Changing a nanobody against a DUF6950 domain-containing protein

The target, a DUF6950 domain-containing protein from Hyphomicrobiales: MRETDALDDYLSEERNHPFEWSSRRNGDCQLFLAGWVERIGWPGAGLPWRNRYSNENEARILLGERGGAVSAWCDLLGPPRMGSAARRGDVGQMAVDGWHLGMICTGTMWVIRAGEGGIRFVRPRTEIIVWDVGFS

The starting nanobody, numbered sequentially along its chain: EVQLVESGGGQVETGGSLRLSCQASGSTSLIKAYAWFRQRPGKEREFVATINLIRGVPTYGSSVKGRFTISRDNAKSTVYLQMNSLKPEDTAVYYCYALWGDNESWGQGTQVTVSS

Every structure and binding call here comes from prediction rather than measurement.

Variant 1. The predicted binding call for I54K/R55N against the target is a loss. In the starting binder, I54 of the CDR2 loop lies against target G41 and P43, while R55 hydrogen bonds to the G41 backbone and rests on target W42. The variant has no reliable docked position, so its contacts cannot be read. Either change could be responsible, and neither is kept.

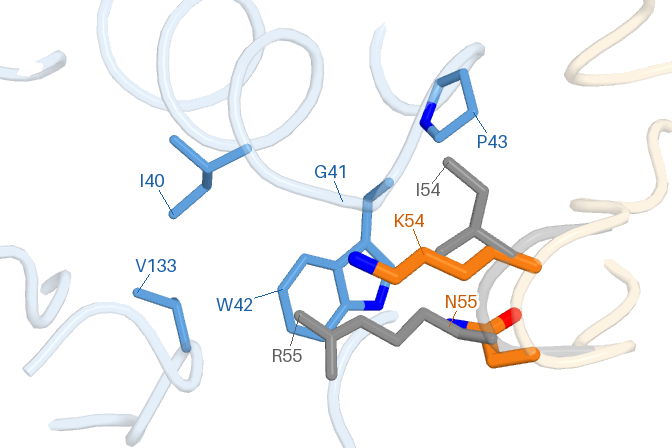
I54K/R55N beside target I40, G41, W42, P43 and V133, with old side chains in gray, new ones in orange and target residues in blue. Dashes in these pictures mark polar contacts in a single prediction; the text follows the consensus of the predictions, so the two can differ.

Variant 2. Predicted binding to the target after T50L: improved. T50, in CDR2, only grazes target G44 and L47, whereas leucine settles against G44. Glycine has no side chain and leaves its backbone open to a neighbor, so the longer, nonpolar leucine probably fills space that threonine leaves empty. T50L is carried forward.

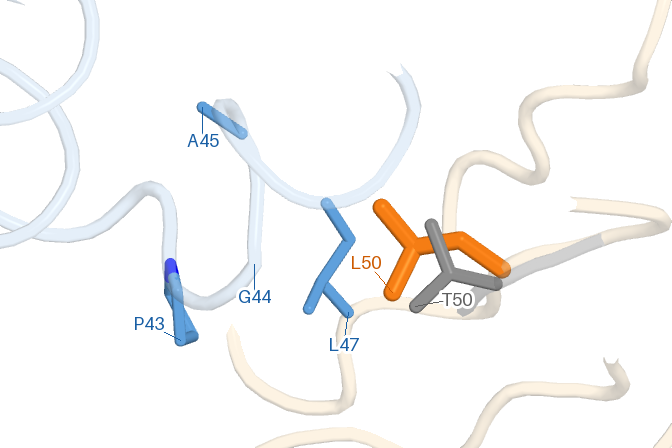
T50L with target P43, G44, A45 and L47.

Variant 3. Applied to this binder, Y97H is predicted to be neutral for binding the target. Y97, in CDR3, lies against target L47, and histidine does the same. A smaller flat ring seems able to cover that leucine about as well, which suggests that the tyrosine hydroxyl adds little. The binder retains Y97.

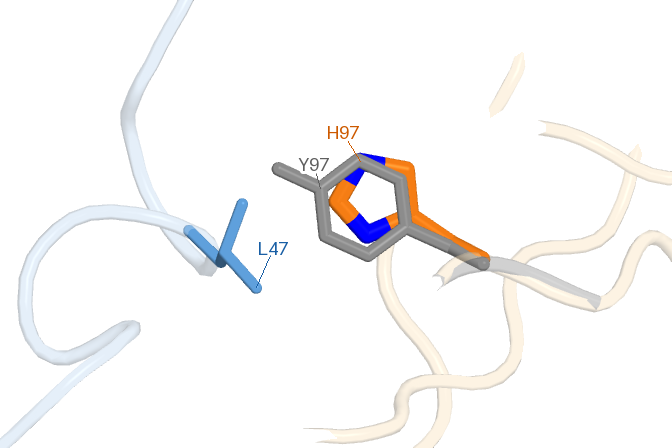
Y97H next to target L47.

Variant 4. The predicted affinity of the N52M/I54N variant, set against the best design so far, comes out ahead. In CDR2, N52 hydrogen bonds to the target's G41 backbone and touches P43. Methionine gives up that bond but reaches across target W42, P43, A45 and L76, a nonpolar patch suited to a flexible, greasy side chain. Meanwhile, position 54 loses its packing on G41 and P43, and the new asparagine holds no lasting contact. Methionine's reach is a plausible explanation, though this pair cannot assign credit. Both changes are kept.

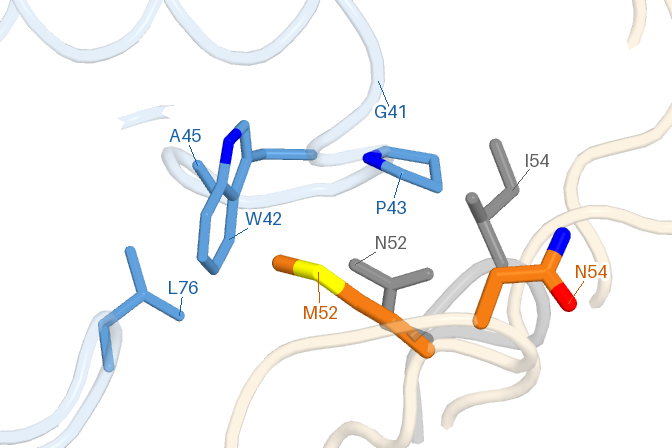
N52M/I54N with target G41, W42, P43, A45 and L76.

Variant 5. The computed binding call for T59V against the target is a gain. T59, in CDR2, brushes target P48, R66, D75 and L76, while valine packs against L76. Valine has nearly the shape of threonine, with a methyl in place of the hydroxyl, so it probably makes a better neighbor for leucine without needing more room. The gain comes even though binder R55 loses a hydrogen bond to the target's V133 backbone. T59V is carried forward.

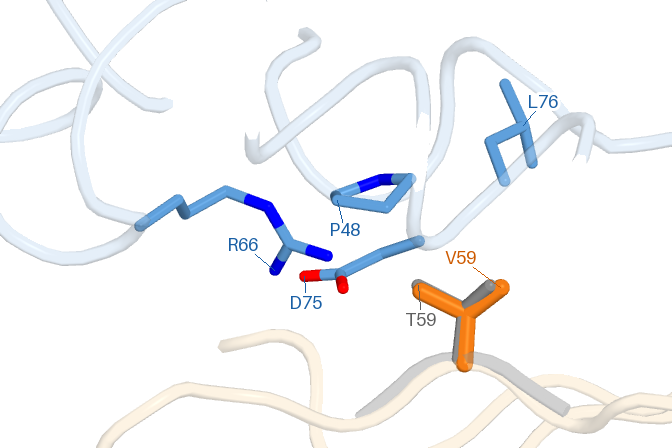
T59V among target P48, R66, D75 and L76.

Variant 6. Predicted binding to the target after N54H/Y97S: greatly reduced. In the best design so far, N54 now hydrogen bonds to the target's G41 backbone and Y97 covers target L47. Neither replacement keeps a stable contact, and binder M52 also comes off target A45. Binder S62 trades packing on target E65 for a hydrogen bond, and binder R55 regains its bond to the target's V133 backbone, but these evidently do not compensate. Serine is probably too short to do what a ring does at 97, although N54H may share the blame. Both changes are dropped.

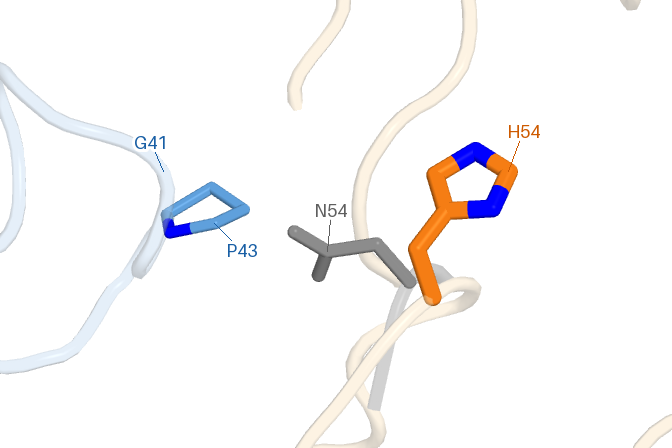
N54H beside target G41 and P43.

Variant 7. Applied to this binder, M52N/N54Y is predicted to be strongly detrimental to binding the target. Position 52 retreats from target W42 and A45 and touches only P43. Tyrosine at 54 lies on target G41 and P43 but forfeits the hydrogen bond to G41, while binder R55 adds one to the target's I40 backbone. The new contacts apparently cannot replace the old ones, and the variant is set aside.

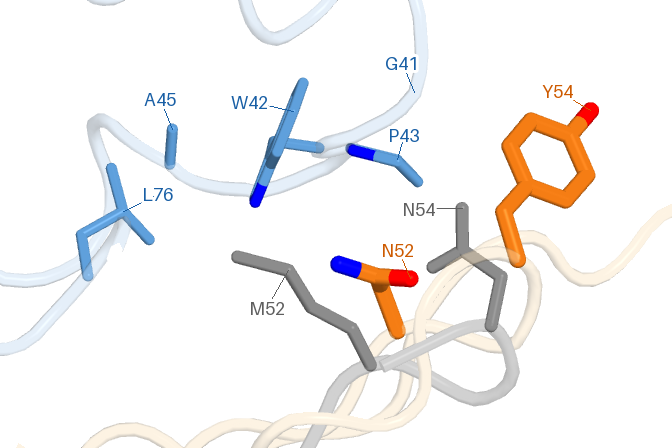
M52N/N54Y with target G41, W42, P43, A45 and L76.

Variant 8. The modelled affinity of the T28V variant, set against the best design so far, comes out about even. Position 28, in CDR1, has no persistent target contact as either residue. This is the same swap that helps at 59, but here the new methyl has no target surface to meet. T28 stays.

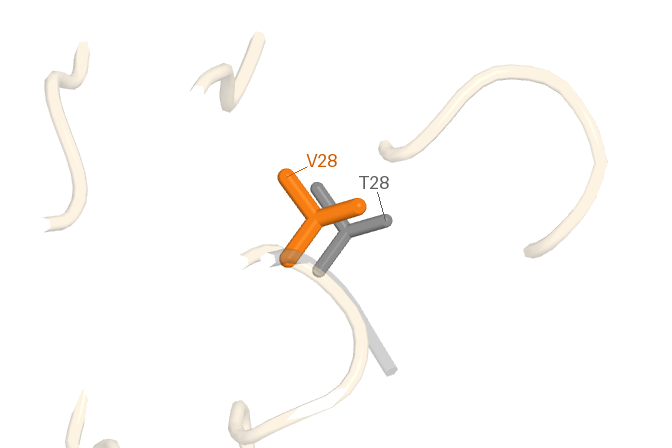
T28V, with no target residue near enough to draw.

Variant 9. The predicted binding call for R55G against the target is a large loss. Arginine does two jobs here, hydrogen bonding to the target's G41 backbone and laying its long side chain against W42. Glycine removes that side chain and can also loosen the loop, and the variant finds no dependable binding position. Because this change stands alone, it points to R55 as an anchor. The arginine stays.

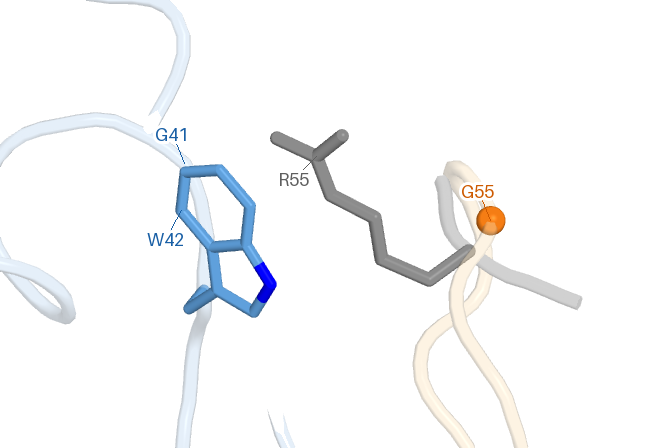
R55G near target G41 and W42, with the variant laid onto the earlier design's pose.

Variant 10. Predicted binding to the target after V59Y: sharply reduced. V59 sits against target L76, but with tyrosine the binder can no longer be placed with confidence. Since threonine and valine both fit, the likely problem is size: a large, rigid ring may have no room here. V59 is retained.

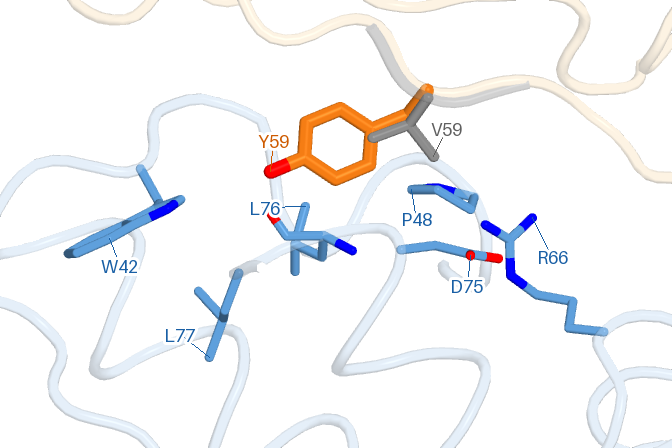
V59Y, laid onto the earlier design's pose, among target W42, P48, R66, D75, L76 and L77.

Variant 11. Applied to this binder, P58K/N103D is predicted to be beneficial for binding the target. Neither position 58 in CDR2 nor position 103 in CDR3 holds a steady contact before or after, and binder V59 actually eases off target L76. The contacts do not explain this gain. Removing a proline can alter a loop's shape, and both changes add charge, but these are only possibilities. The pair is carried forward.

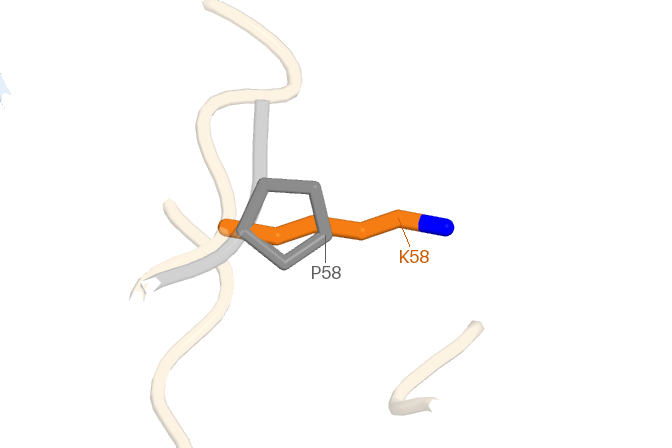
P58K, with no target residue close enough to show.

Variant 12. The predicted affinity of the R55S variant, set against the best design so far, comes out far behind. Arginine's contacts with target G41 and W42 give way to an uncertain placement of the whole binder. Serine can form hydrogen bonds, so polarity alone seems insufficient. Together with the glycine and asparagine variants, this suggests that the site needs arginine's length, and perhaps its flat, charged tip. R55 stays.

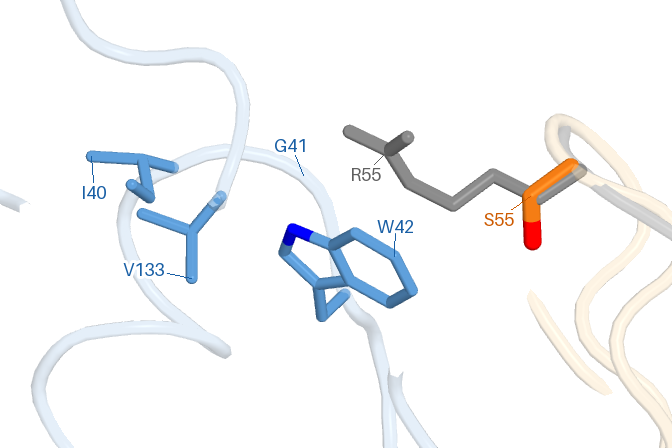
R55S, laid onto the earlier design's pose, with target I40, G41, W42 and V133.

Variant 13. The computed binding call for K58R/V59Y against the target is a large loss. Beforehand, K58 has no stable contact and V59 only skims target P48, R66 and L76. Afterward, no trustworthy binding position emerges. V59Y does similar damage alone, so it is the likelier cause, and little can be learned about K58R. Even a lightly touching position can apparently have a strict size limit. Neither change is kept.

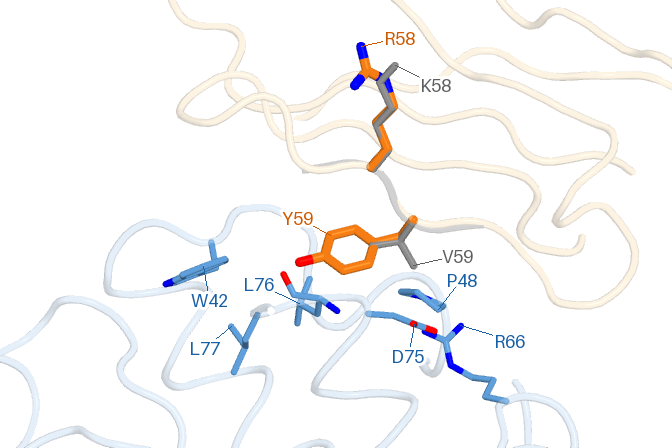
K58R/V59Y, laid onto the earlier design's pose, with target W42, P48, R66, D75, L76 and L77.

Variant 14. Predicted binding to the target after A33Y/V57A: greatly reduced. A33, in CDR1, sits against target P43, and V57, in CDR2, lightly touches target W42 and L76. The variant docks differently, with Y33 packing on target P80 and hydrogen bonding to its backbone, and A57 making no lasting contact. Tyrosine may be too bulky for alanine's place beside P43, though V57A is not tested separately. New contacts in a different pose need not mean progress, and both changes are dropped.

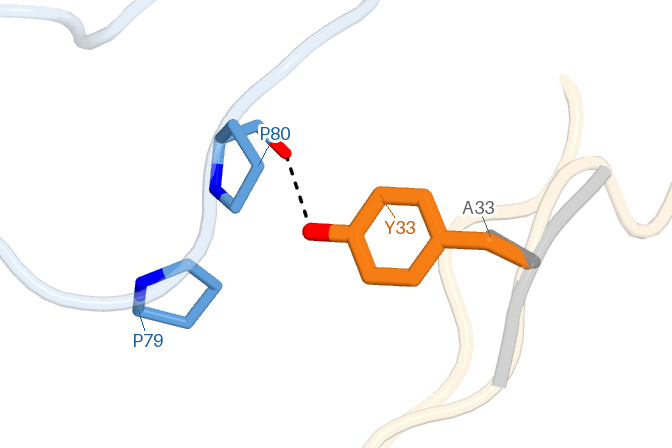
A33Y with target P79 and P80, the old binder laid onto the new pose.

Variant 15. Applied to this binder, M52N is predicted to be detrimental to binding the target. Asparagine keeps the contact with target P43 but loses W42 and A45, and binder V59's return to target L76 does not rescue it. This change isolates position 52 and supports the idea that methionine's nonpolar reach contributes to the gain in variant 4. M52 stays.

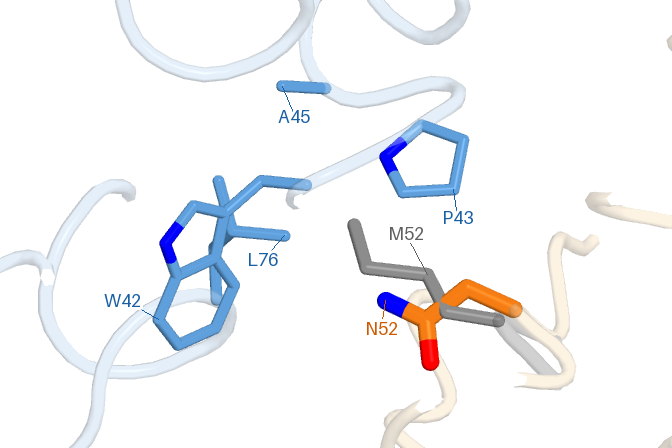
M52N with target W42, P43, A45 and L76.

Variant 16. The modelled affinity of the L99I/E104D variant, set against the best design so far, comes out about even. Both changes are in CDR3. Isoleucine packs against target P43 as leucine does, and the shorter aspartate loses only a glancing contact with target R24. Position 99 appears to accept either nonpolar shape, and the acid at 104 seems peripheral. L99 and E104 remain.

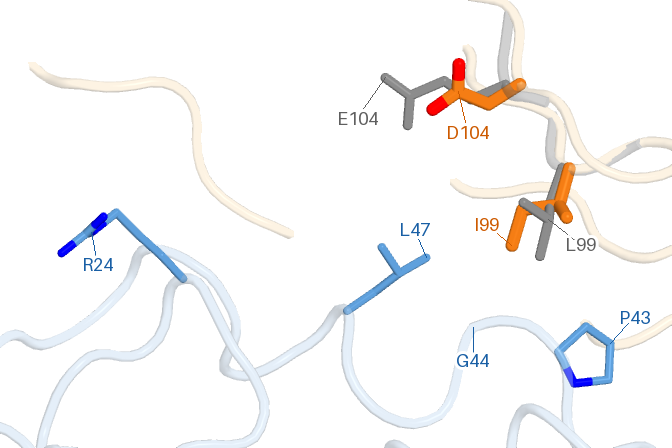
L99I/E104D with target R24, P43, G44 and L47.

Variant 17. The predicted binding call for N54L/V57N against the target is a loss. Leucine at 54 gives up the hydrogen bond to the target's G41 backbone and finds nothing in its place. Position 57 goes from grazing target W42 and L76 to hydrogen bonding with the L76 backbone, and binder V59 packs on L76 again. The lost bond may be worth more than the new one, or asparagine may sit poorly beside these nonpolar residues. The pair is not kept.

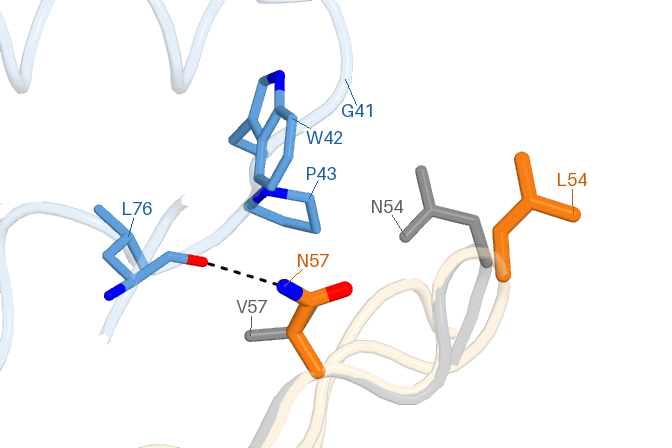
N54L/V57N with target G41, W42, P43 and L76.

Variant 18. Predicted binding to the target after N54Y/V59T: reduced. Tyrosine at 54 loses the hydrogen bond to target G41 and holds no steady contact. Threonine at 59 skims target R66 and L76 much as valine does, but no longer reaches P48. Reversing the helpful T59V change could account for the loss, as could the missing bond. Neither change is adopted.

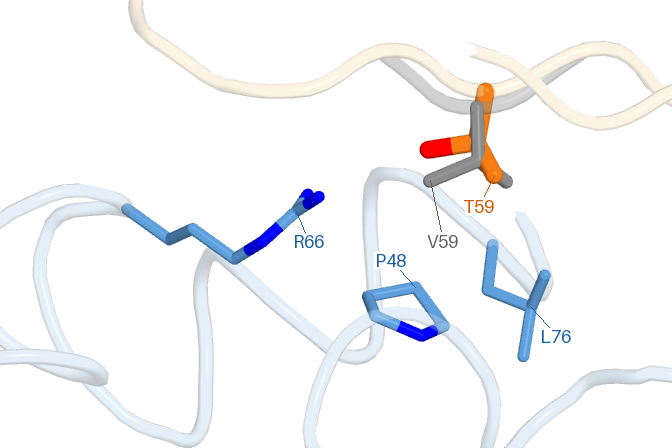
V59T beside target P48, R66 and L76.

The best design overall is variant 11, which carries T50L/N52M/I54N/P58K/T59V/N103D. It is predicted to bind far better than the starting nanobody, and its interface is modelled with confidence.

Its sequence: EVQLVESGGGQVETGGSLRLSCQASGSTSLIKAYAWFRQRPGKEREFVALIMLNRGVKVYGSSVKGRFTISRDNAKSTVYLQMNSLKPEDTAVYYCYALWGDDESWGQGTQVTVSS

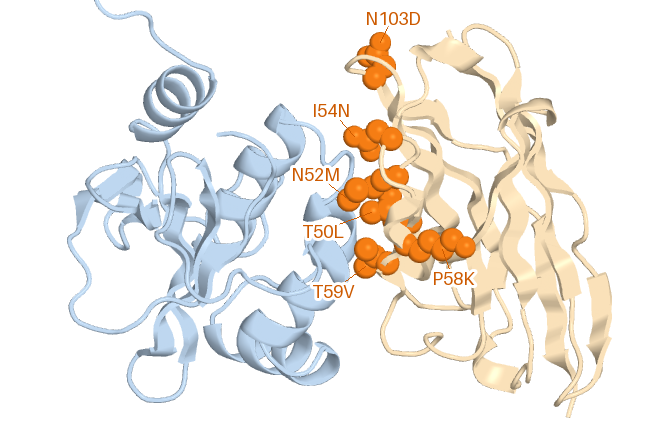
The final complex, with the target in pale blue, the binder in pale orange and side chains that differ from the start as orange spheres.

The predictions favor a binder that closely covers the target's stretch from G41 to P48. Binder K32, A33 and L99 gather around target P43, with isoleucine apparently acceptable at 99. Long nonpolar side chains suit positions 50 and 52, where leucine meets target G44 and methionine spans W42, P43 and A45. Target L47 is covered by rings: framework F37 and F47, and tyrosine or histidine at 97. Binder F47 also meets target P48, and binder K65 forms a salt bridge with target D75, though these framework positions are never varied.

At the target's G41 backbone, the predictions favor hydrogen bonding from binder R55 and N54. The case for R55, which also lies on target W42, is strong, since every replacement leaves the binder without a reliable pose. The case for N54 is weaker, because that position is never changed alone. Position 59 does best with a compact, nonpolar valine, and K58 and D103 help as a pair for reasons the contacts do not reveal.

The changes to avoid, by these predictions, are shortening R55, putting asparagine at 52 and crowding position 59 with tyrosine. Tyrosine at 33 and serine at 97 are also suspect, though each appears only alongside another change.